Mutating a minibinder against a COQ10 START domain protein

A tryptophan in a loop, just after a proline, is the landmark of this site, which also offers a strand to pair with and helices rich in phenylalanine. The target is a coenzyme Q-binding protein COQ10 START domain-containing protein from Dimargaritaceae.

Target sequence: MLDWVSFSQEEFYNVVVDVAQYRHFVPWCTDSVVHGIPRESSAVCSVPEAKGTEISRCISHADLGIGFKAFKETYTSQVISESPWKVQAIAHDASIFRRLVTSWEFIPYTCIPPTTLARLSQRHIMNSKIHADYKCLVRFGIDFELNSVLYSQVADLFFNQVCKEMSHAFTSRCKQVYGQR

The binder has 74 residues, with three strands and a helix that lies against that tryptophan.

Starting sequence: MRIIRYEIKIDIPFPKGSDDVDVFLDFYRKDSDDDDDDDDSVASFSFRAYKSEALDFVFEAASFFILFAIFLSQ

Folding the sequences together gives this model.
């Protein structure tokens, strides 16, 4: 039982941690090059649900390129991984932002707090069963900070519109996939 | 100078037996002098997807928001 759940966590981790492959499958990703010598150490896992589990922590660097038509940027991220719980990428001093952080966490069902399970159950889509036998919780976060105050009001308007369009696009695409099966 | 933060969170609880998953998305805007985060949420929504496609949505969303940041720099 636990081996199957642990294997599922590791599979998600193994896909995400392999940053060198991103240019092959990540939309709009034009470059993905891991460079330098990775630094490994033993550490206490930073994911709260891991409850102080000792893990292998790896720090490496990757150059990532994202672009569409005239909009392109290449930047270097510090990639910090805590196998098999977490992959985090931190970019500093890119021309467009002070800081860009992406974070992935993979949490086996046996480690999910009851309060988190209750909150997720409240958010289930209509017609979904609440009595859920979860295998793994995948959490993703992206956090970016802008340096310029002069553009913040314009950025807020664009951010609101982007969130609206993304909500519509994903909901529409999933209706096709979900409703036709 | 005030620092403005945008944050997107995606949660996917993968069920043991079903081929479908719920995808939960939350969008936040935060201010650098933030004492209380209750009013930071911009939008929240959810949808169902096939397990095999759930990570595709996450990678697509991630890349799209990085593109959005690049767009803001132009």
């Amino acid at each position: 039982m636990l081996d199957w759940v642990s294997f599922s966590q590791e599979e998600f981790y193994n896909v995400v941690v392999d940053v060198a492959q991103y240019r092959h499958f990540v939309p709009w990703c034009t470059d993905s090059v891991v460079h330098g010598i990775p630094r490994e150490s033993s550490a206490v896992c930073s994911v709260p649900e891991a409850k102080g589990t000792e893990i292998s922590r790896c720090i490496s660097h990757a150059d990532l390129g994202i672009g569409f038509k005239a909009f392109k940027e290449t930047y270097t991220s510090q990639v910090i991984s805590e196998s098999p719980w977490k992959v985090q990428a931190i970019a500093h001093d890119a021309s467009i932002f002070r800081r860009l952080v992406t974070s992935w966490e993979f949490i086996p069902y046996t480690c999910i707090p009851p309060t988190t399970l209750a909150r997720l159950s409240q958010r289930h889509i209509m017609n979904s069963k609440i009595h859920a036998d979860y295998k793994c919780l995948v959490r993703f976060g992206i956090d970016f900070e802008l340096n310029s105050v002069l553009y913040s009001q314009v950025a807020d308007l664009f951010f609101n519109q982007v969130c609206k369009e993304m909500s519509h696009a994903f909901t529409s695409r999933c209706k096709q996939v979900y409703g036709q099966r | 100078m005030r620092i403005i933060r945008y944050e997107i969170k995606i949660d996917i609880p993968f069920p043991k037996g079903s081929d479908d998953v719920d995808v939960f998305l939350d969008f936040y805007r935060k201010d650098s002098d933030d004492d209380d985060d209750d009013d930071d949420s911009v939008a929240s929504f959810s949808f169902r997807a096939y397990k095999s496609e759930a990570l595709d949505f996450v990678f697509e969303a991630a890349s799209f928001f990085i593109l959005f940041a690049i767009f803001l720099s132009q």

All structures and binding effects here are computed, not measured, and may be mistaken. Every mutation is in the binder. Each step is compared with the parent sequence, the best design so far, and its mutations are kept only if it comes out ahead.

Step 1. What follows from E to Q at position 7 and F to P at position 24?

Result: The pair is strongly disfavored by the calculation, and no reliable pose emerges. Binder F24, in the second strand, originally rests against target L120, R123 and H124. Proline removes that ring and may disrupt the strand, though its effect is not isolated.

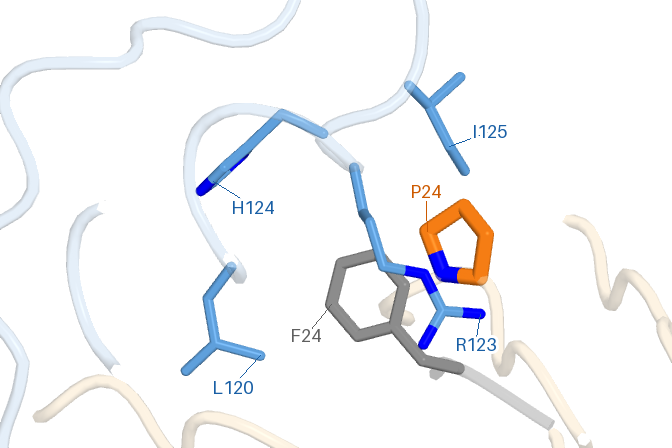
F to P at position 24 on the parent's pose, with the old side chain gray, the new one orange and target L120, R123 and H124 blue. Only one of the repeated predictions is pictured each time, with dashes for its possible hydrogen bonds; the discussion ignores those that don't recur across predictions.

Step 2. How do Y to K at position 6 and Y to E at position 50 fare?

Result: They are expected to hurt badly, leaving the binder's placement uncertain. In the parent sequence, first-strand Y6 touches target F144, A155 and F159, while binder Y50 only grazes the target. Lysine probably suits that nonpolar patch poorly.

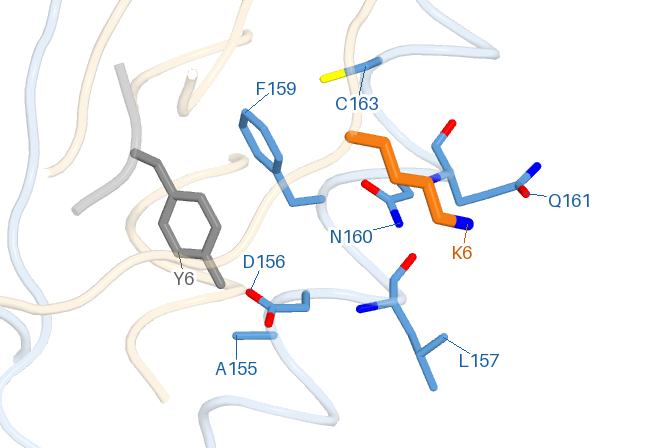
Y to K at position 6 on the parent's pose, near target A155, D156 and F159.

Step 3. What about F to Y at position 14, P to A at position 15, D to E at position 26 and Y to P at position 50?

Result: This set comes out behind in the prediction. The mutated strand residues keep or add contacts, so they do not readily explain it. Elsewhere, binder D22 loses its hydrogen bond to target H124.

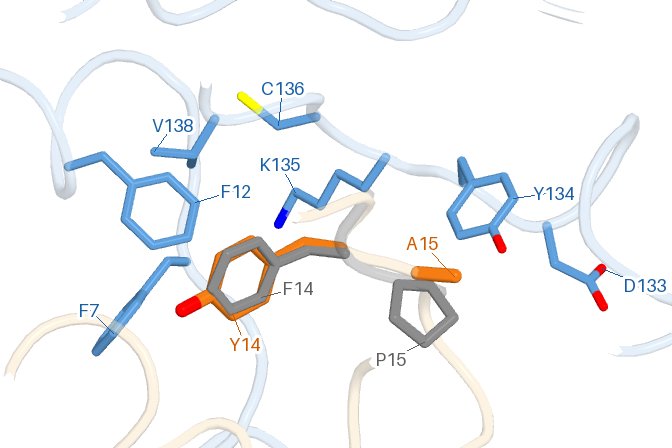
F to Y at position 14 and P to A at position 15, near target F12, Y134 and V138.

Step 4. What happens with F to D at position 24, Y to W at position 28, F to N at position 45 and Q to L at position 74?

Result: They are predicted to destabilize the complex severely, and no dependable pose remains. The binder's strands lose rings that lay against target L120 and S167. Losing binder F24 is a suspect shared with step 1.

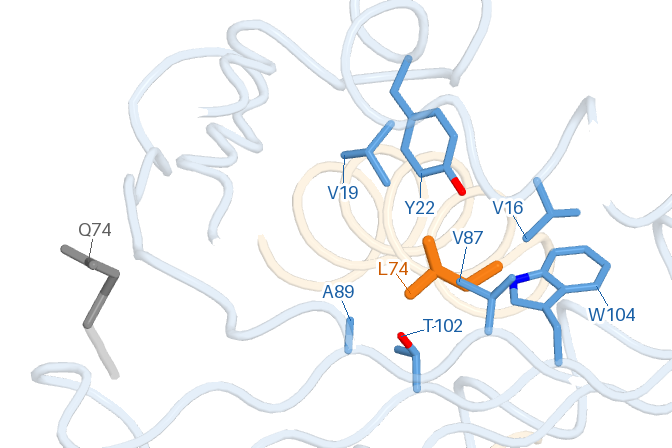
Q to L at position 74 on the parent's pose, with target V16, Y22 and W104.

Step 5. What is the effect of R to E at position 48 and L to I at position 67?

Result: The pair falls far behind in the prediction, with no trustworthy pose. In the parent sequence, third-strand R48 touches target I125 and Y178, and helical L67 meets the target's landmark W28. Either the charge reversal or isoleucine's branching near the helix backbone could be responsible.

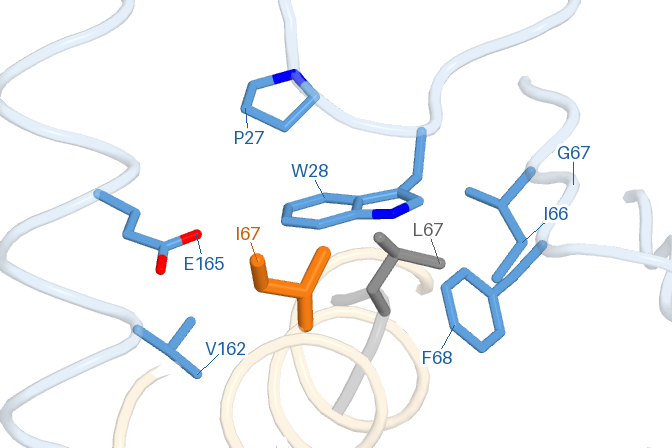
L to I at position 67, beside target W28, I66 and F68.

Step 6. What comes of Y to F at position 6, I to L at position 8, D to E at position 11 and P to L at position 13?

Result: These first-strand mutations are predicted to stabilize the complex, and all enter the parent sequence. Binder E11, longer than aspartate, gains a salt bridge to target R119, and binder L13 adds contact with target L117. Binder F6 gives up hydrogen bonds to target D156 but stays against target F144 and F159, while binder L8 keeps its backbone pairing. Better reach may explain the gain, but no mutation can be credited alone.

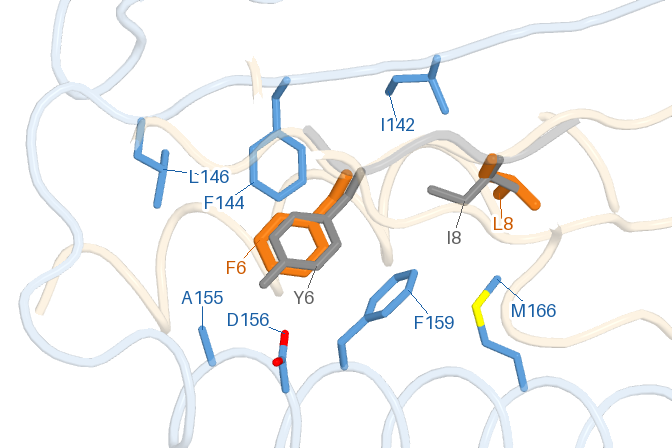
Y to F at position 6 and I to L at position 8, near target I142, F144 and F159.

Step 7. How do F to L at position 27, F to L at position 45, A to N at position 62 and A to L at position 69 compare?

Result: The calculation strongly disfavors them. In the binder's strands, position 27 loses target M166 and position 45 loses target F170, suggesting that leucine cannot span these gaps. On the helix, polar asparagine may also sit poorly against target F140.

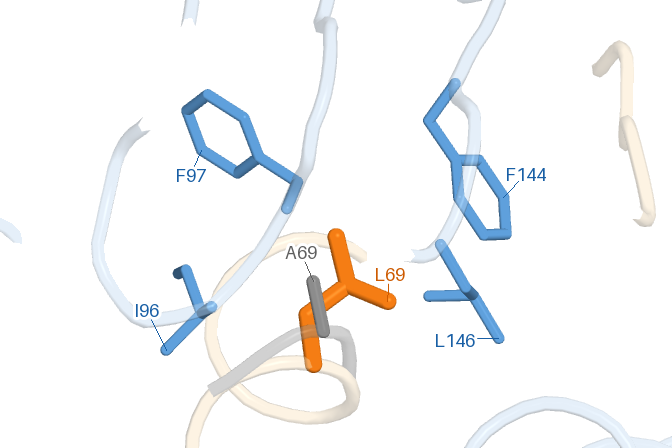
A to L at position 69, beside target I96, F97 and F144.

Step 8. What do K to S at position 16 and E to V at position 60 do?

Result: They are expected to hurt. Serine in the binder's loop keeps the backbone hydrogen bond to target D133 but loses target Y134 and K135. Valine on the helix preserves packing but cannot form glutamate's salt bridge to target R173. Either loss could matter.

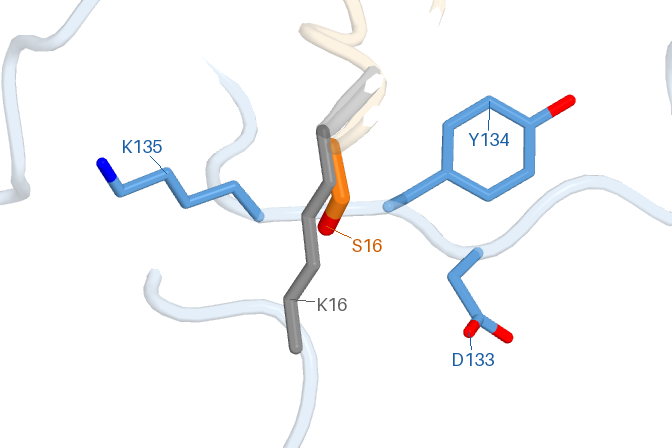
K to S at position 16, beside target D133, Y134 and K135.

Step 9. What follows from D to Y at position 26, F to Y at position 47, F to L at position 57 and A to G at position 62?

Result: The prediction is about level, and the parent sequence stays. Binder position 26 trades a salt bridge with target R123 for a hydrogen bond to target R119, and third-strand Y47 adds hydrogen bonds to target S167. The binder's helix loses some packing against target F140 and F170, so gains and losses may cancel.

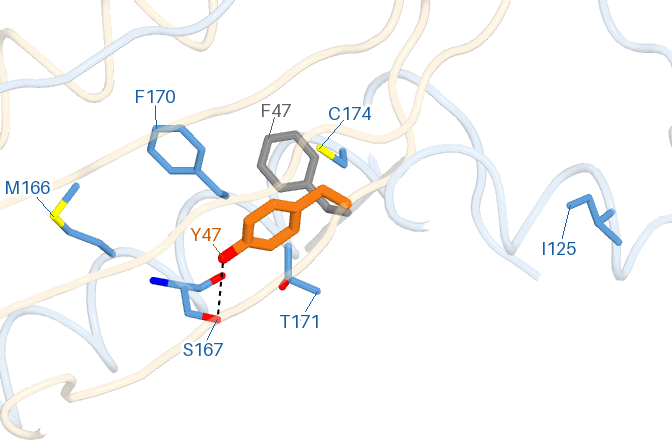
F to Y at position 47, near target S167, F170 and C174.

Step 10. What about E to F at position 7, F to L at position 27, R to E at position 29 and Q to K at position 74?

Result: This set is predicted to destabilize the complex greatly. In the binder's second strand, glutamate 29 faces target D156 with a like charge where arginine made a salt bridge, and leucine 27 loses target F159. Repulsion and reduced packing are both plausible causes.

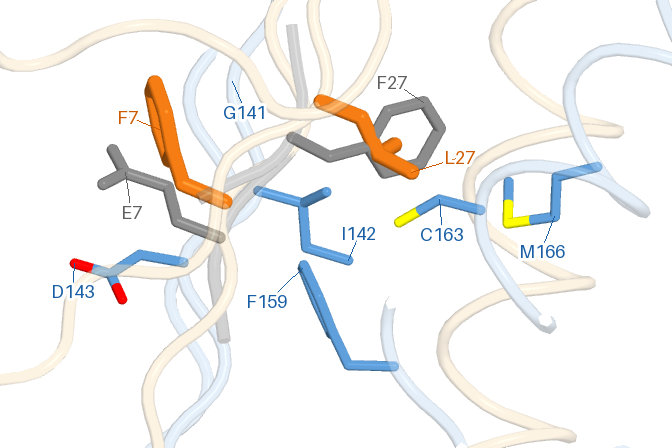
E to F at position 7 and F to L at position 27, near target D143, F159 and M166.

Step 11. What happens with K to F at position 9, E to I at position 11, A to K at position 49 and E to L at position 53?

Result: The variant comes out far behind in the prediction and cannot be placed reliably. Isoleucine cannot keep the first strand's salt bridge to target R119, although without a pose the cause remains open.

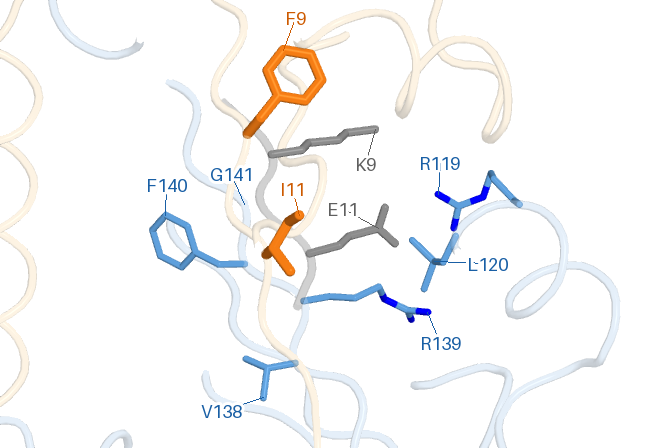
E to I at position 11 and K to F at position 9 on the parent's pose, near target R119, R139 and F140.

Step 12. How do Y to P at position 50 and V to I at position 58 fare?

Result: They are expected to make little difference and are not kept. Third-strand proline still touches target V177 and Y178, and helical isoleucine still meets target W104 and F140. The main nonpolar contacts seem to survive both swaps.

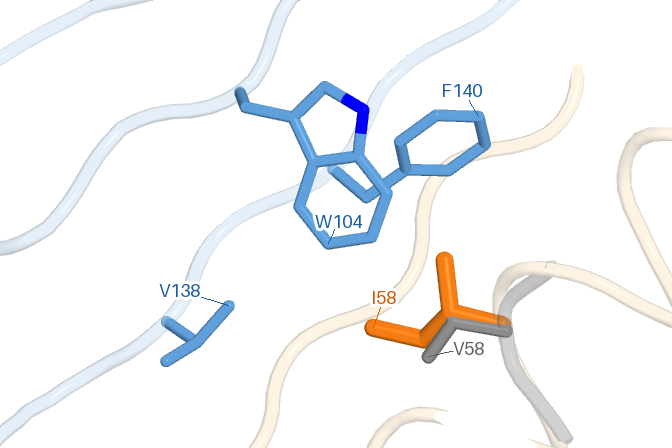
V to I at position 58, beside target W104, V138 and F140.

Step 13. What comes of E to Q at position 7, S to D at position 18, R to M at position 29 and R to S at position 48?

Result: They are heavily disfavored by the calculation, and the pose shifts. Replacing the binder's strand arginines removes a salt bridge to target D156 and a hydrogen bond to target S128. The new loop aspartate also approaches target D3, which may repel it.

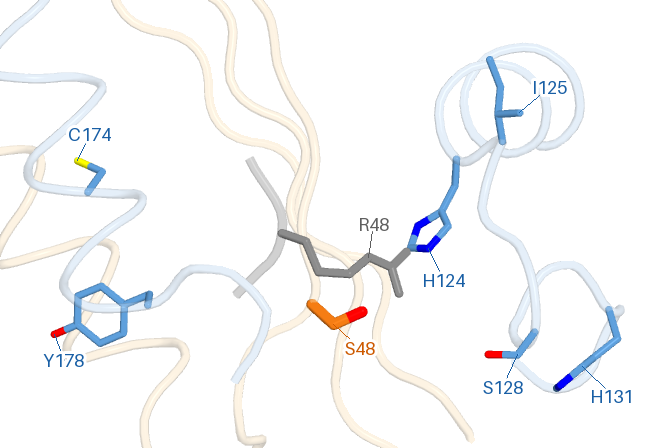
R to S at position 48, near target I125, S128 and Y178.

Step 14. What is the effect of K to N at position 16 and S to K at position 41?

Result: Together these loop mutations come out ahead in the prediction, and both join the parent sequence. Binder N16 keeps its backbone pairing with target D133 and adds hydrogen bonds to that residue and the backbone of target Y134. Binder position 41 makes no lasting target contact before or after, so asparagine offers the visible explanation, though it is not tested alone.

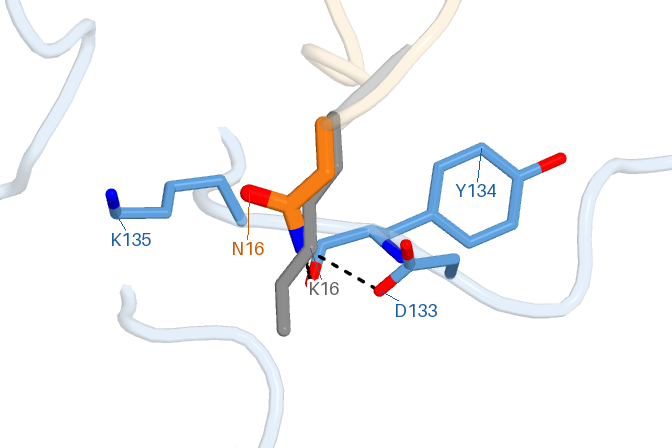
K to N at position 16, beside target D133, Y134 and K135.

Step 15. How do D to W at position 20, S to Y at position 46, F to I at position 57 and F to V at position 64 compare?

Result: They are predicted to destabilize the complex. The smaller helix residues lose contacts, position 64 with target W28 and position 57 with target R173. Second-strand position 20 also loses its hydrogen bond to target Y178. Each loss may contribute.

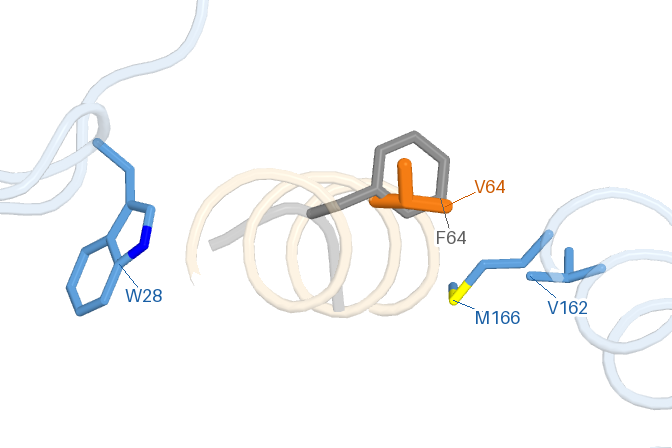
F to V at position 64, beside target W28, V162 and M166.

Step 16. What do S to D at position 46 and R to E at position 48 do?

Result: The pair is disfavored by the calculation. These third-strand acids form new salt bridges to target R123 and K129, so local contacts explain little. Elsewhere, binder R5 loses its bridge to target E145.

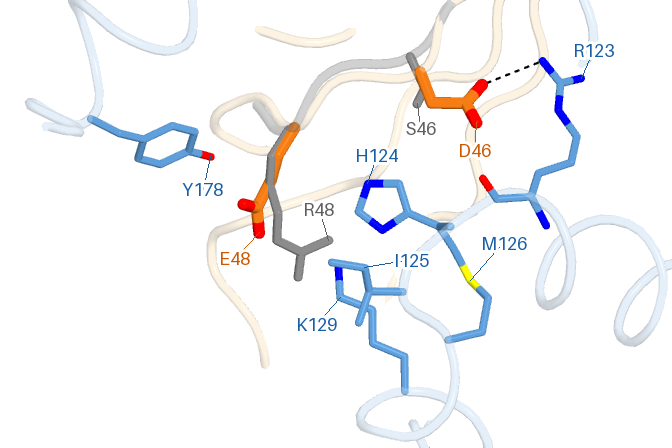
S to D at position 46 and R to E at position 48, near target R123, M126 and K129.

Step 17. What about I to G at position 10, F to R at position 57, I to T at position 66 and F to I at position 71?

Result: The set is expected to hurt. First-strand glycine keeps its backbone bond to target F140 but has no side chain to pack there. On the binder's helix, T66 loses target L100 and I142, and R57 sits near target R173. Lost nonpolar contact and repulsion are likely costs.

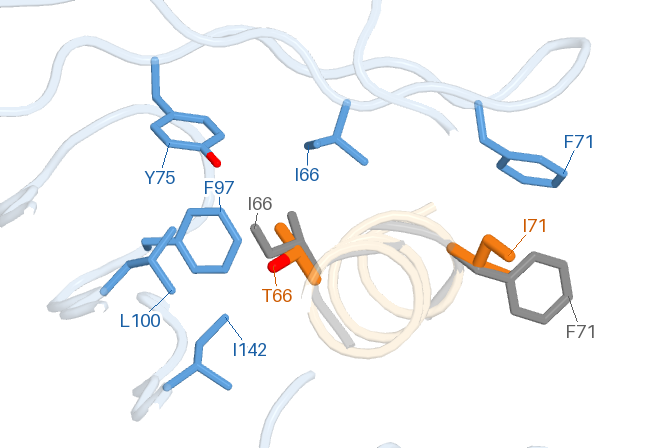
I to T at position 66 and F to I at position 71, near target I66, F71, F97 and L100.

The best design is that of step 14, which also carries the mutations of step 6. It comes out far ahead of the starting design in the prediction, with a confidently modelled interface.

Final sequence: MRIIRFELKIEILFPNGSDDVDVFLDFYRKDSDDDDDDDDKVASFSFRAYKSEALDFVFEAASFFILFAIFLSQ

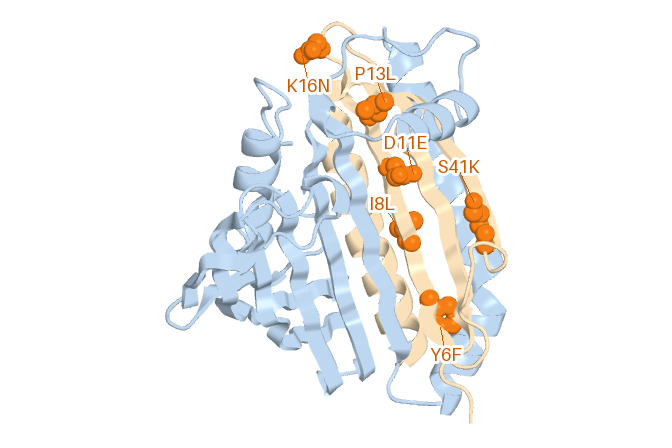
The final complex, with the target pale blue, the binder pale orange and side chains that differ from the start as orange spheres.

The predictions favor a binder whose first strand pairs with the target's backbone from V138 to F144, with nonpolar side chains at binder positions 6, 8, 10, 13 and 14. They also favor keeping aromatic rings at binder positions 24, 27, 45 and 47. On the binder's helix, the preferred design sets F64 and L67 against target W28, V58 and F59 against target W104, and I66 against target L100 and I142.

Around this core, the favored polar pairs are binder E11 with target R119, binder N16 with target D133, binder R29 with target D156 and binder E60 with target R173. Binder positions 26, 50 and 58 appear to tolerate some change.

Because mutations come in groups, the warnings are inferences. The calculation argues against replacing binder R48, shrinking binder F24, F27 or F64, putting charge into nonpolar patches, and facing target D156 or R173 with a like charge.